How do you get a protein to hold on to a surface where greasy helical side chains sit right beside carboxylates and exposed backbone? The nonpolar groups need cover, while any polar group that gives up its water needs a new partner. That was the problem posed by this site on an acyl carrier protein from Pseudomonadota.

Here is the target: MSAADADTFEFVVSTIRRTINEDWIADFEITSETRFNDDLELESIEFVKIADQLQAHYGDRLDIAGWLSGKSVAELIGLSVGVLTDYIEQTLAA

And here is the starting minibinder, 88 residues long: SNMTPEEIREEVERRTEEAARELERRLREFARERGKLPEFADLIERNVEFLRDAIRRQLERNLRVDGEAFVEAVFIAFVVEFQRRVRR

Predicted starting complex, target first:
Amino acid sequence: MSAADADTFEFVVSTIRRTINEDWIADFEITSETRFNDDLELESIEFVKIADQLQAHYGDRLDIAGWLSGKSVAELIGLSVGVLTDYIEQTLAA
Amino acid sequence: SNMTPEEIREEVERRTEEAARELERRLREFARERGKLPEFADLIERNVEFLRDAIRRQLERNLRVDGEAFVEAVFIAFVVEFQRRVRR
């Protein structure tokens, strides 16, 4: 895993914690296997806000909305932090 | 490429409101079909407001942003939360 990959994971996690911004999130362990729906129980608005912040940060090379729009409801329910960070890293590397 | 700054701003606003209107229509229809529109009306309004803000910002940076993809992404996220709330 490169230093850039570690930076991506850390930024995504930071964005998640900042967006949820509740006392319990500070001590919650977030890993690549953490799922947005099942583990974090993200509200739809929180998820959209996270996606928007990531899109703004990484710029026009990402198309997070397009990527999400291709997913089924079942895929989104199972979506993990790691799948999102993998998408970002793969897109930026291309 | 031939658009003035004012024309770009107007196009951004038009496409933002088009996306917001489409999302609201789809969310209300989804909730109404399931007998849950009153319970979810506030969540729907909040999602539409967030979409409006987010897509305007994205379009200001890049007019090639696909508004339909944005609407679909938010719609799917809403359905996930809807299903979780209904199962409680």
């Amino acid at each position: 895993m490169s230093a850039a990959d570690a930076d991506t994971f850390e930024f995504v996690v930071s964005t998640i914690r900042r967006t949820i911004n509740e006392d319990w999130i500070a001590d919650f362990e977030i890993t690549s296997e953490t799922r947005f729906n099942d583990d974090l129980e993200l509200e739809s608005i929180e998820f959209v806000k996270i996606a928007d912040q990531l899109q703004a940060h990484y710029g026009d090379r990402l198309d997070i909305a397009g990527w999400l729009s291709g997913k089924s409801v079942a895929e989104l329910i199972g979506l993990s932090v790691g799948v999102l960070t993998d998408y970002i890293e793969q897109t930026l590397a291309a | 490429s031939n658009m003035t700054p004012e024309e770009i701003r107007e196009e951004v606003e038009r496409r933002t409101e088009e996306a917001a209107r489409e999302l609201e229509r789809r969310l209300r229809e989804f909730a109404r079909e399931r007998g849950k529109l009153p319970e979810f009306a506030d969540l729907i309004e909040r999602n539409v407001e967030f979409l409006r803000d987010a897509i305007r910002r994205q379009l200001e940076r890049n007019l090639r942003v696909d508004g339909e993809a944005f609407v679909e992404a938010v719609f799917i996220a809403f359905v996930v939360e809807f299903q979780r709330r209904v199962r409680r």

The binder met the target with its second and third helices. Each step made one substitution in the parent, meaning the best design up to that point. All structures and binding effects here were model predictions, so experiments might tell a different story.

## Step 1: p.Ala69Ile

We begin with p.Ala69Ile, whose predicted binding was weaker than the parent's. On helix 3, the binder's Ala69 had only grazed target Ala65, Gly66 and Ser69. Isoleucine settled against Ala65, but binder Gln58 lost its hydrogen bond to target Asp52, and binder Ala73 left target Leu68. Perhaps the branched side chain nudged this parent out of register.

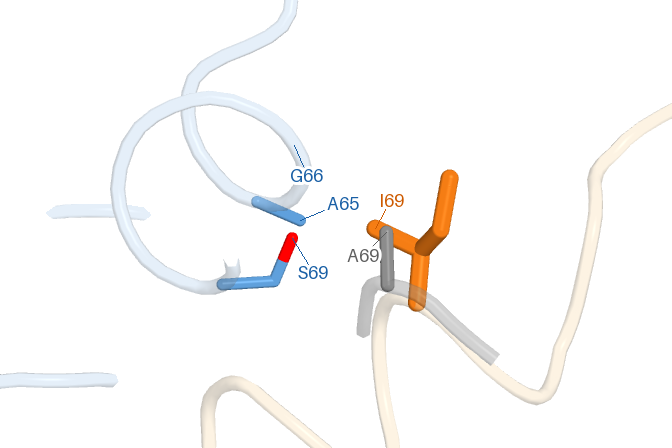
Here is p.Ala69Ile, with the old side chain gray, the new one orange, and target Ala65, Gly66 and Ser69 blue. The close-ups each come from a single predicted structure, whose polar contacts are dashed; the text counts only contacts that most of the models share.

## Step 2: p.Arg84Lys

When p.Arg84Lys was modeled, the complex was destabilized. The helix 3 arginine had hydrogen-bonded to target Asn37 and to the backbone of Glu41 and Leu42. Lysine kept the charge but let go of Glu41. Contacts also came and went elsewhere, with binder Asn47 losing its bond to target Ser44, so no single cause stood out.

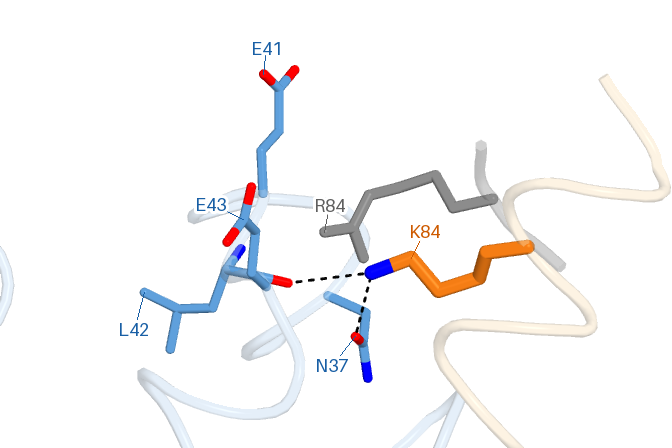
This is p.Arg84Lys beside target Asn37, Glu41, Leu42 and Glu43.

## Step 3: p.Ala73Gly

The binder was next modified through p.Ala73Gly, and its predicted affinity fell. The alanine methyl on helix 3 had rested on target Leu68, whereas glycine merely brushed target Ser69. Losing that packing probably hurt, and glycine may also have loosened the helix.

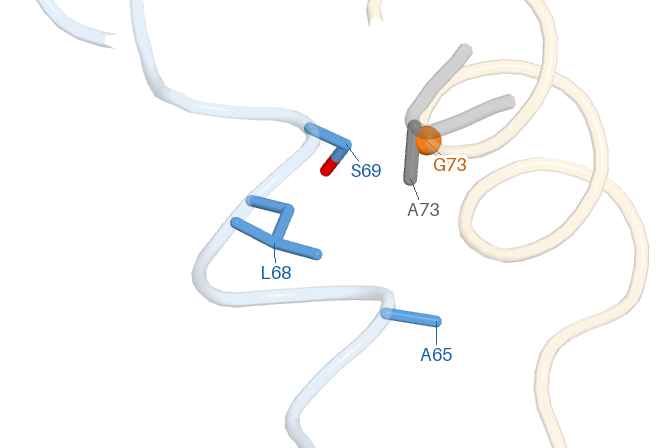
We see p.Ala73Gly with target Ala65, Leu68 and Ser69.

## Step 4: p.Glu18Arg

For p.Glu18Arg, the computed verdict was unfavorable. This position lay on helix 1, where neither side chain made lasting contact with the target. Binder Glu81 no longer sat close to the like charge of target Glu43, which should hardly have hurt. The contacts did not explain this result.

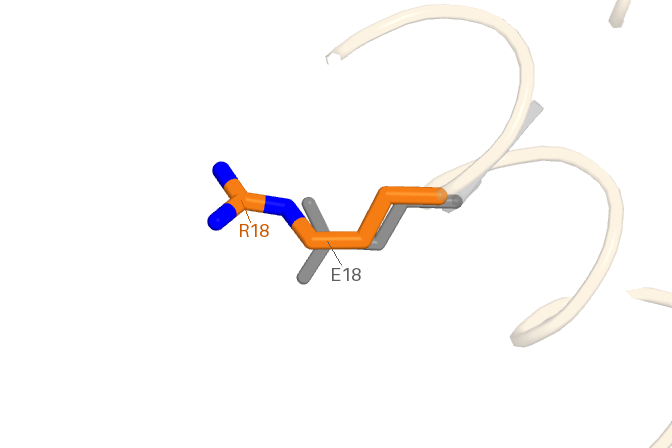
This is p.Glu18Arg, with no target residue near enough to draw.

## Step 5: p.Glu81Tyr

With p.Glu81Tyr, the complex was expected to form less readily. The helix 3 glutamate had hydrogen-bonded to both the side chain and backbone of target Ser44. Tyrosine still lay against target Glu43 and Ser44 but made neither bond, and binder Ala77 lost touch with Ser44 too. Those bonds were apparently worth the price of a nearby negative charge.

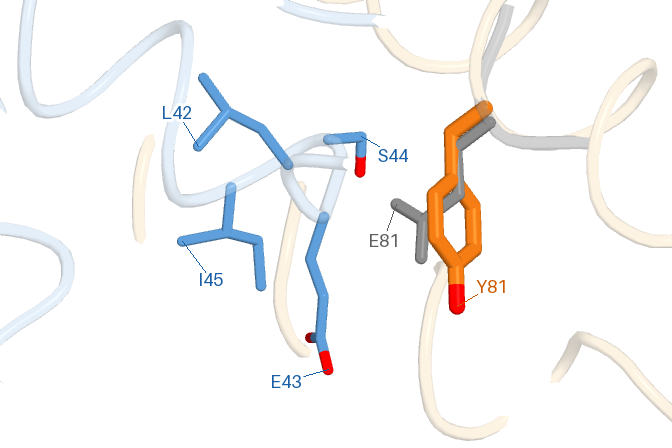
Here p.Glu81Tyr appears with target Leu42, Glu43, Ser44 and Ile45.

## Step 6: p.Val80Ala

Grafting p.Val80Ala onto the parent greatly loosened its predicted grip. The helix 3 valine had nestled among target Asn37, Leu76 and Ile77, and alanine could scarcely reach them. Removing two methyl groups likely left a largely nonpolar hollow underfilled.

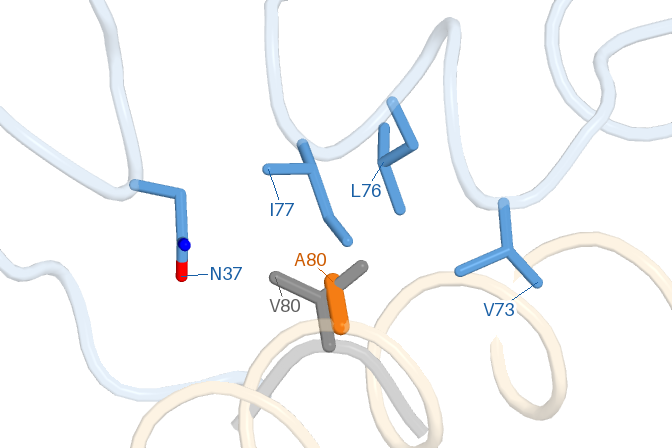
This view shows p.Val80Ala among target Asn37, Val73, Leu76 and Ile77.

## Step 7: p.Val80Ile

The variant assessed next was p.Val80Ile, and its computed binding was far weaker than the parent's. Where valine had fitted against target Asn37, Leu76 and Ile77, the isoleucine variant could not be placed reliably at all. One extra carbon may have overfilled the space, though without a dependable structure that remained a guess.

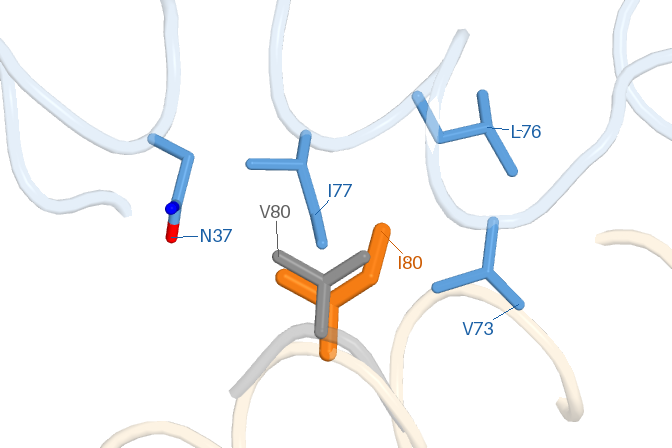
Target Asn37, Val73, Leu76 and Ile77 are drawn with p.Val80Ile.

## Step 8: p.Ala77Ile

When p.Ala77Ile was modeled, the complex was stabilized. From helix 3, alanine had touched only target Ser44, while isoleucine also reached Phe47, Val48 and Leu76. Covering that nonpolar surface plausibly drove the gain. Among other shifts, binder Gln58 lost its hydrogen bond to target Asp52. This variant became the parent.

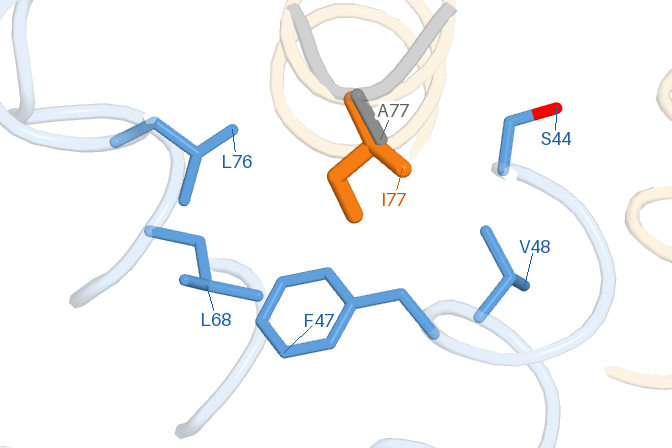
Here is p.Ala77Ile with target Ser44, Phe47, Val48, Leu68 and Leu76.

## Step 9: p.Phe50Gln

Through p.Phe50Gln, the binder's predicted affinity fell sharply. The helix 2 ring had lain across target Val48, Lys49 and Asp52. With glutamine, the binder adopted a different pose, and this residue met target Val73 instead. That suggested a nonpolar side chain here helped keep helix 2 seated.

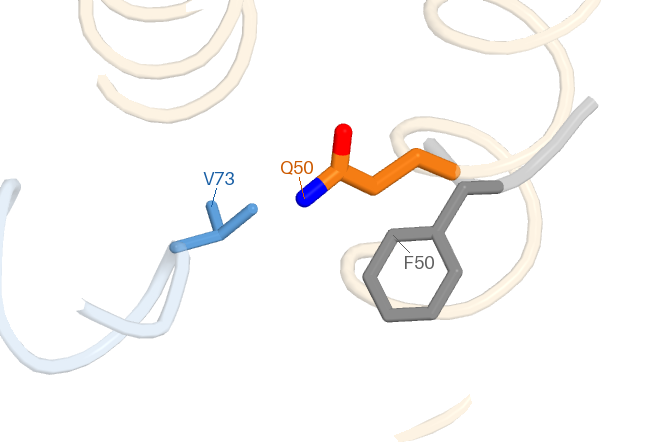
For p.Phe50Gln, the old binder is laid onto the new pose, beside target Val73.

## Step 10: p.Ile76Lys

For p.Ile76Lys, the prediction was favorable. The helix 3 isoleucine had leaned on target Lys71 and Leu76. Lysine kept those contacts, added target Val73, and hydrogen-bonded to the target backbone at Ser69 and Lys71. Think of lysine as a greasy stalk with a polar tip: the stalk probably preserved the packing while the tip satisfied backbone carbonyls. Binder Ile77 lost contact with target Leu76, but the substitution was carried forward alongside p.Ala77Ile.

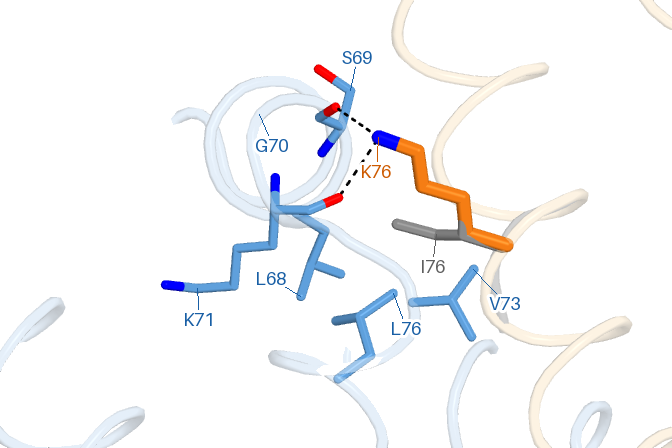
We see p.Ile76Lys near target Ser69, Lys71, Val73 and Leu76.

## Step 11: p.Glu81Asp

With p.Glu81Asp, the complex was expected to form about as readily as before. The shorter carboxylate on helix 3 kept the hydrogen bonds to target Ser44, supporting the idea that these were what tyrosine had lacked. A new salt bridge from binder Arg85 to target Glu43 brought no evident net benefit, and the parent kept glutamate.

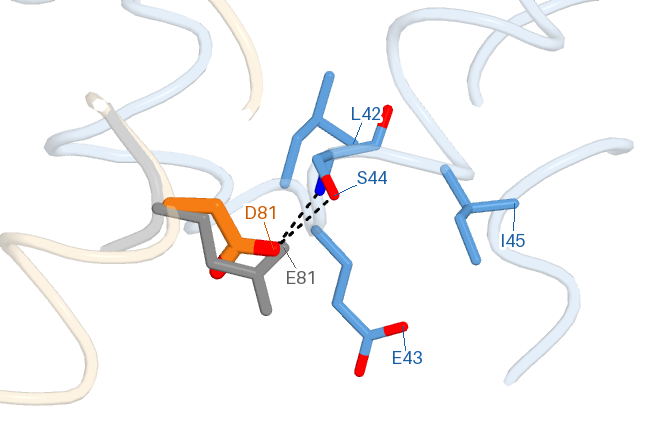
This is p.Glu81Asp beside target Leu42, Glu43, Ser44 and Ile45.

## Step 12: p.Arg84Asn

Grafting p.Arg84Asn onto the parent left its modeled grip about the same. Asparagine still bonded from helix 3 to target Asn37, but gave up the backbone of target Glu41 and Leu42. Notice that lysine had kept more of this network and yet fallen behind, albeit in an earlier parent. The backbone bonds alone could not explain both results. Arginine stayed.

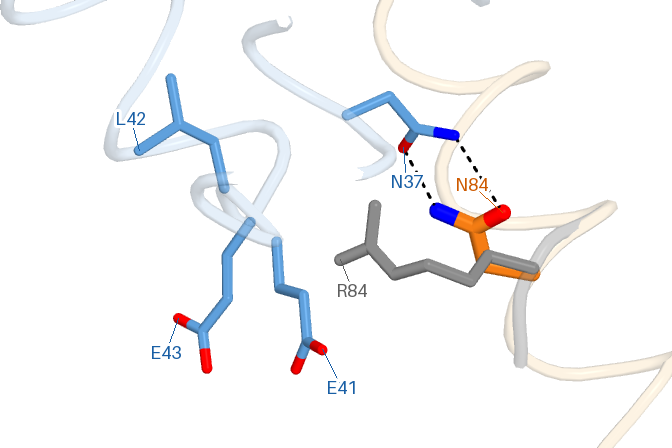
Here p.Arg84Asn appears with target Asn37, Glu41, Leu42 and Glu43.

## Step 13: p.Phe50Val

Then came the p.Phe50Val variant, whose predicted binding was stronger than the parent's. On helix 2, valine retained target Val48 and Lys49 and traded Asp52 for Ile45, which binder Asn47 stopped touching. Taken with the glutamine result, this suggested that the position needed nonpolar character, and that a compact side chain fitted better than a ring. Valine joined the parent.

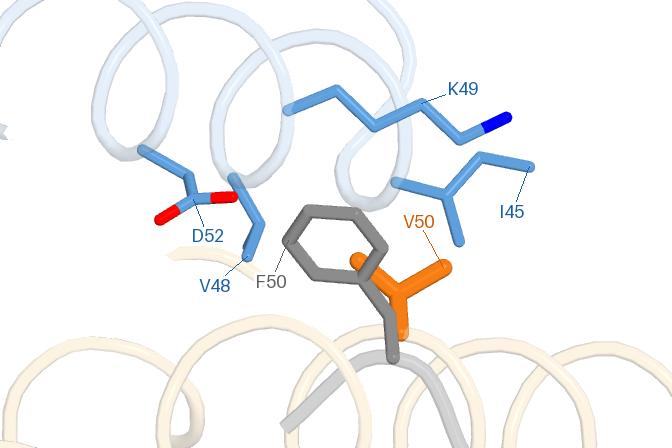
This view shows p.Phe50Val with target Ile45, Val48, Lys49 and Asp52.

## Step 14: p.Ala69Glu

When p.Ala69Glu was modeled, the complex's stability was essentially unaffected. Where alanine had skimmed the surface from helix 3, glutamate rested on target Gly66 but approached the negative charge of target Asp63. Binder Ala73 also slipped off target Ala65. Gains and costs may have canceled, and alanine remained.

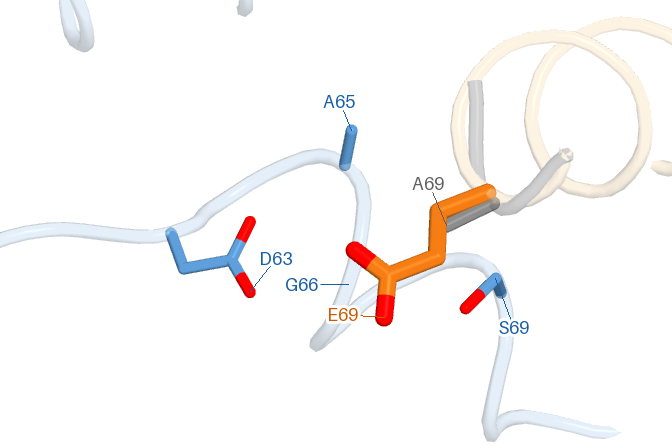
Target Asp63, Ala65, Gly66 and Ser69 are drawn with p.Ala69Glu.

## Step 15: p.Ala69Leu

The binder was then modified through p.Ala69Leu, and its computed affinity held steady. Leucine turned alanine's glancing contacts with target Gly66 and Ser69 into real packing, yet the parent stood. Extra bulk at this spot on helix 3 seemed to buy nothing. Isoleucine's earlier penalty might have reflected its branching near the backbone, or its different parent.

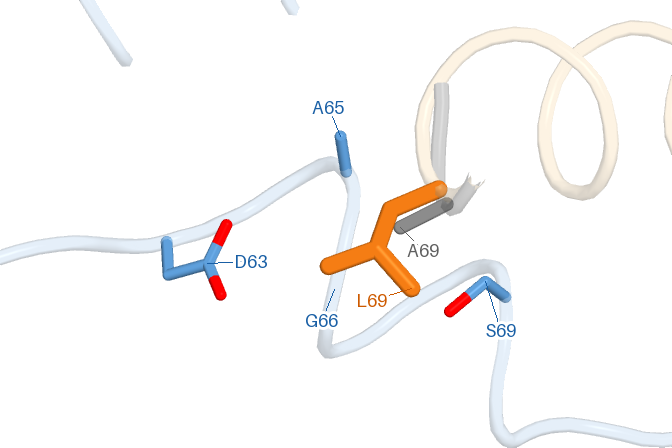
Here is p.Ala69Leu beside target Asp63, Ala65, Gly66 and Ser69.

## Step 16: p.Ala54His

For p.Ala54His, the predicted effect was unfavorable. The helix 2 alanine had sat against target Asp52, and histidine added a hydrogen bond to it. However, binder Gln58 lost both its own bond to Asp52 and its contact with target Gln55. The ring probably gained its bond by displacing a useful neighbor.

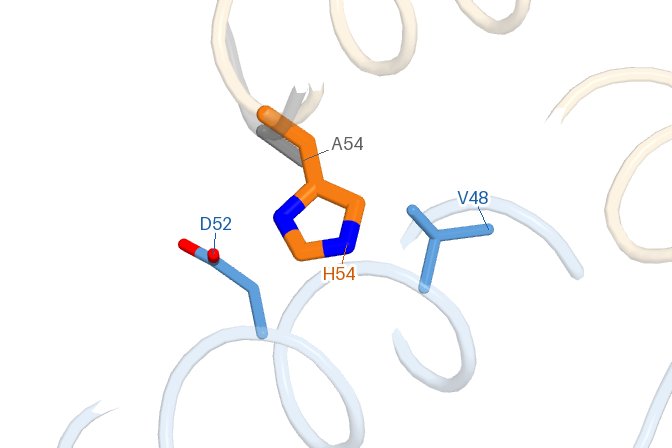
We see p.Ala54His with target Val48 and Asp52.

## The design and its lessons

The best design overall carried p.Ala77Ile, p.Ile76Lys and p.Phe50Val. Its predicted binding was far better than the starting design's, and its interface was modeled with confidence.

Here is its sequence: SNMTPEEIREEVERRTEEAARELERRLREFARERGKLPEFADLIERNVEVLRDAIRRQLERNLRVDGEAFVEAVFKIFVVEFQRRVRR

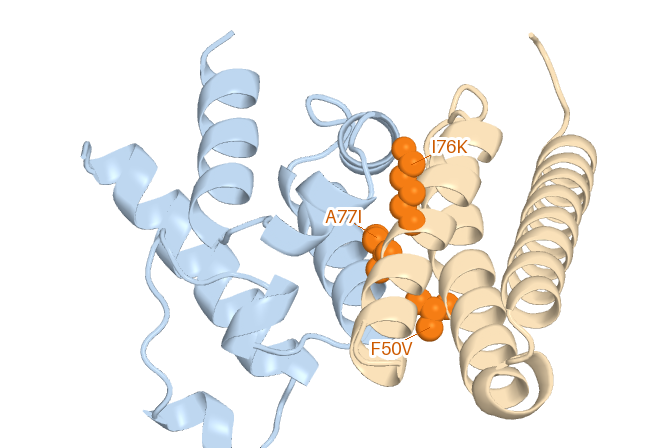
In the whole final complex, the target is pale blue, the binder is pale orange, and side chains that differ from the start are orange spheres.

So what did this target want from a binder? The predictions favored closely fitted nonpolar side chains: valine at binder position 50 against target Ile45 and Val48, isoleucine at 77 against target Phe47 and Val48, and valine at 80 against target Leu76 and Ile77.

Around these, they favored lysine at binder position 76, reaching the target backbone, and either carboxylate at 81, holding target Ser44. Arginine or asparagine served at 84, next to target Asn37. Alanine suited binder positions 54 and 73, and nothing tried at 69 improved on it.

As for what to avoid in the binder, the predictions argued most strongly against shrinking or enlarging Val80 and against polar glutamine at 50. They also disfavored histidine at 54, isoleucine at 69, glycine at 73, tyrosine at 81, lysine at 84 and, away from the interface, arginine at 18.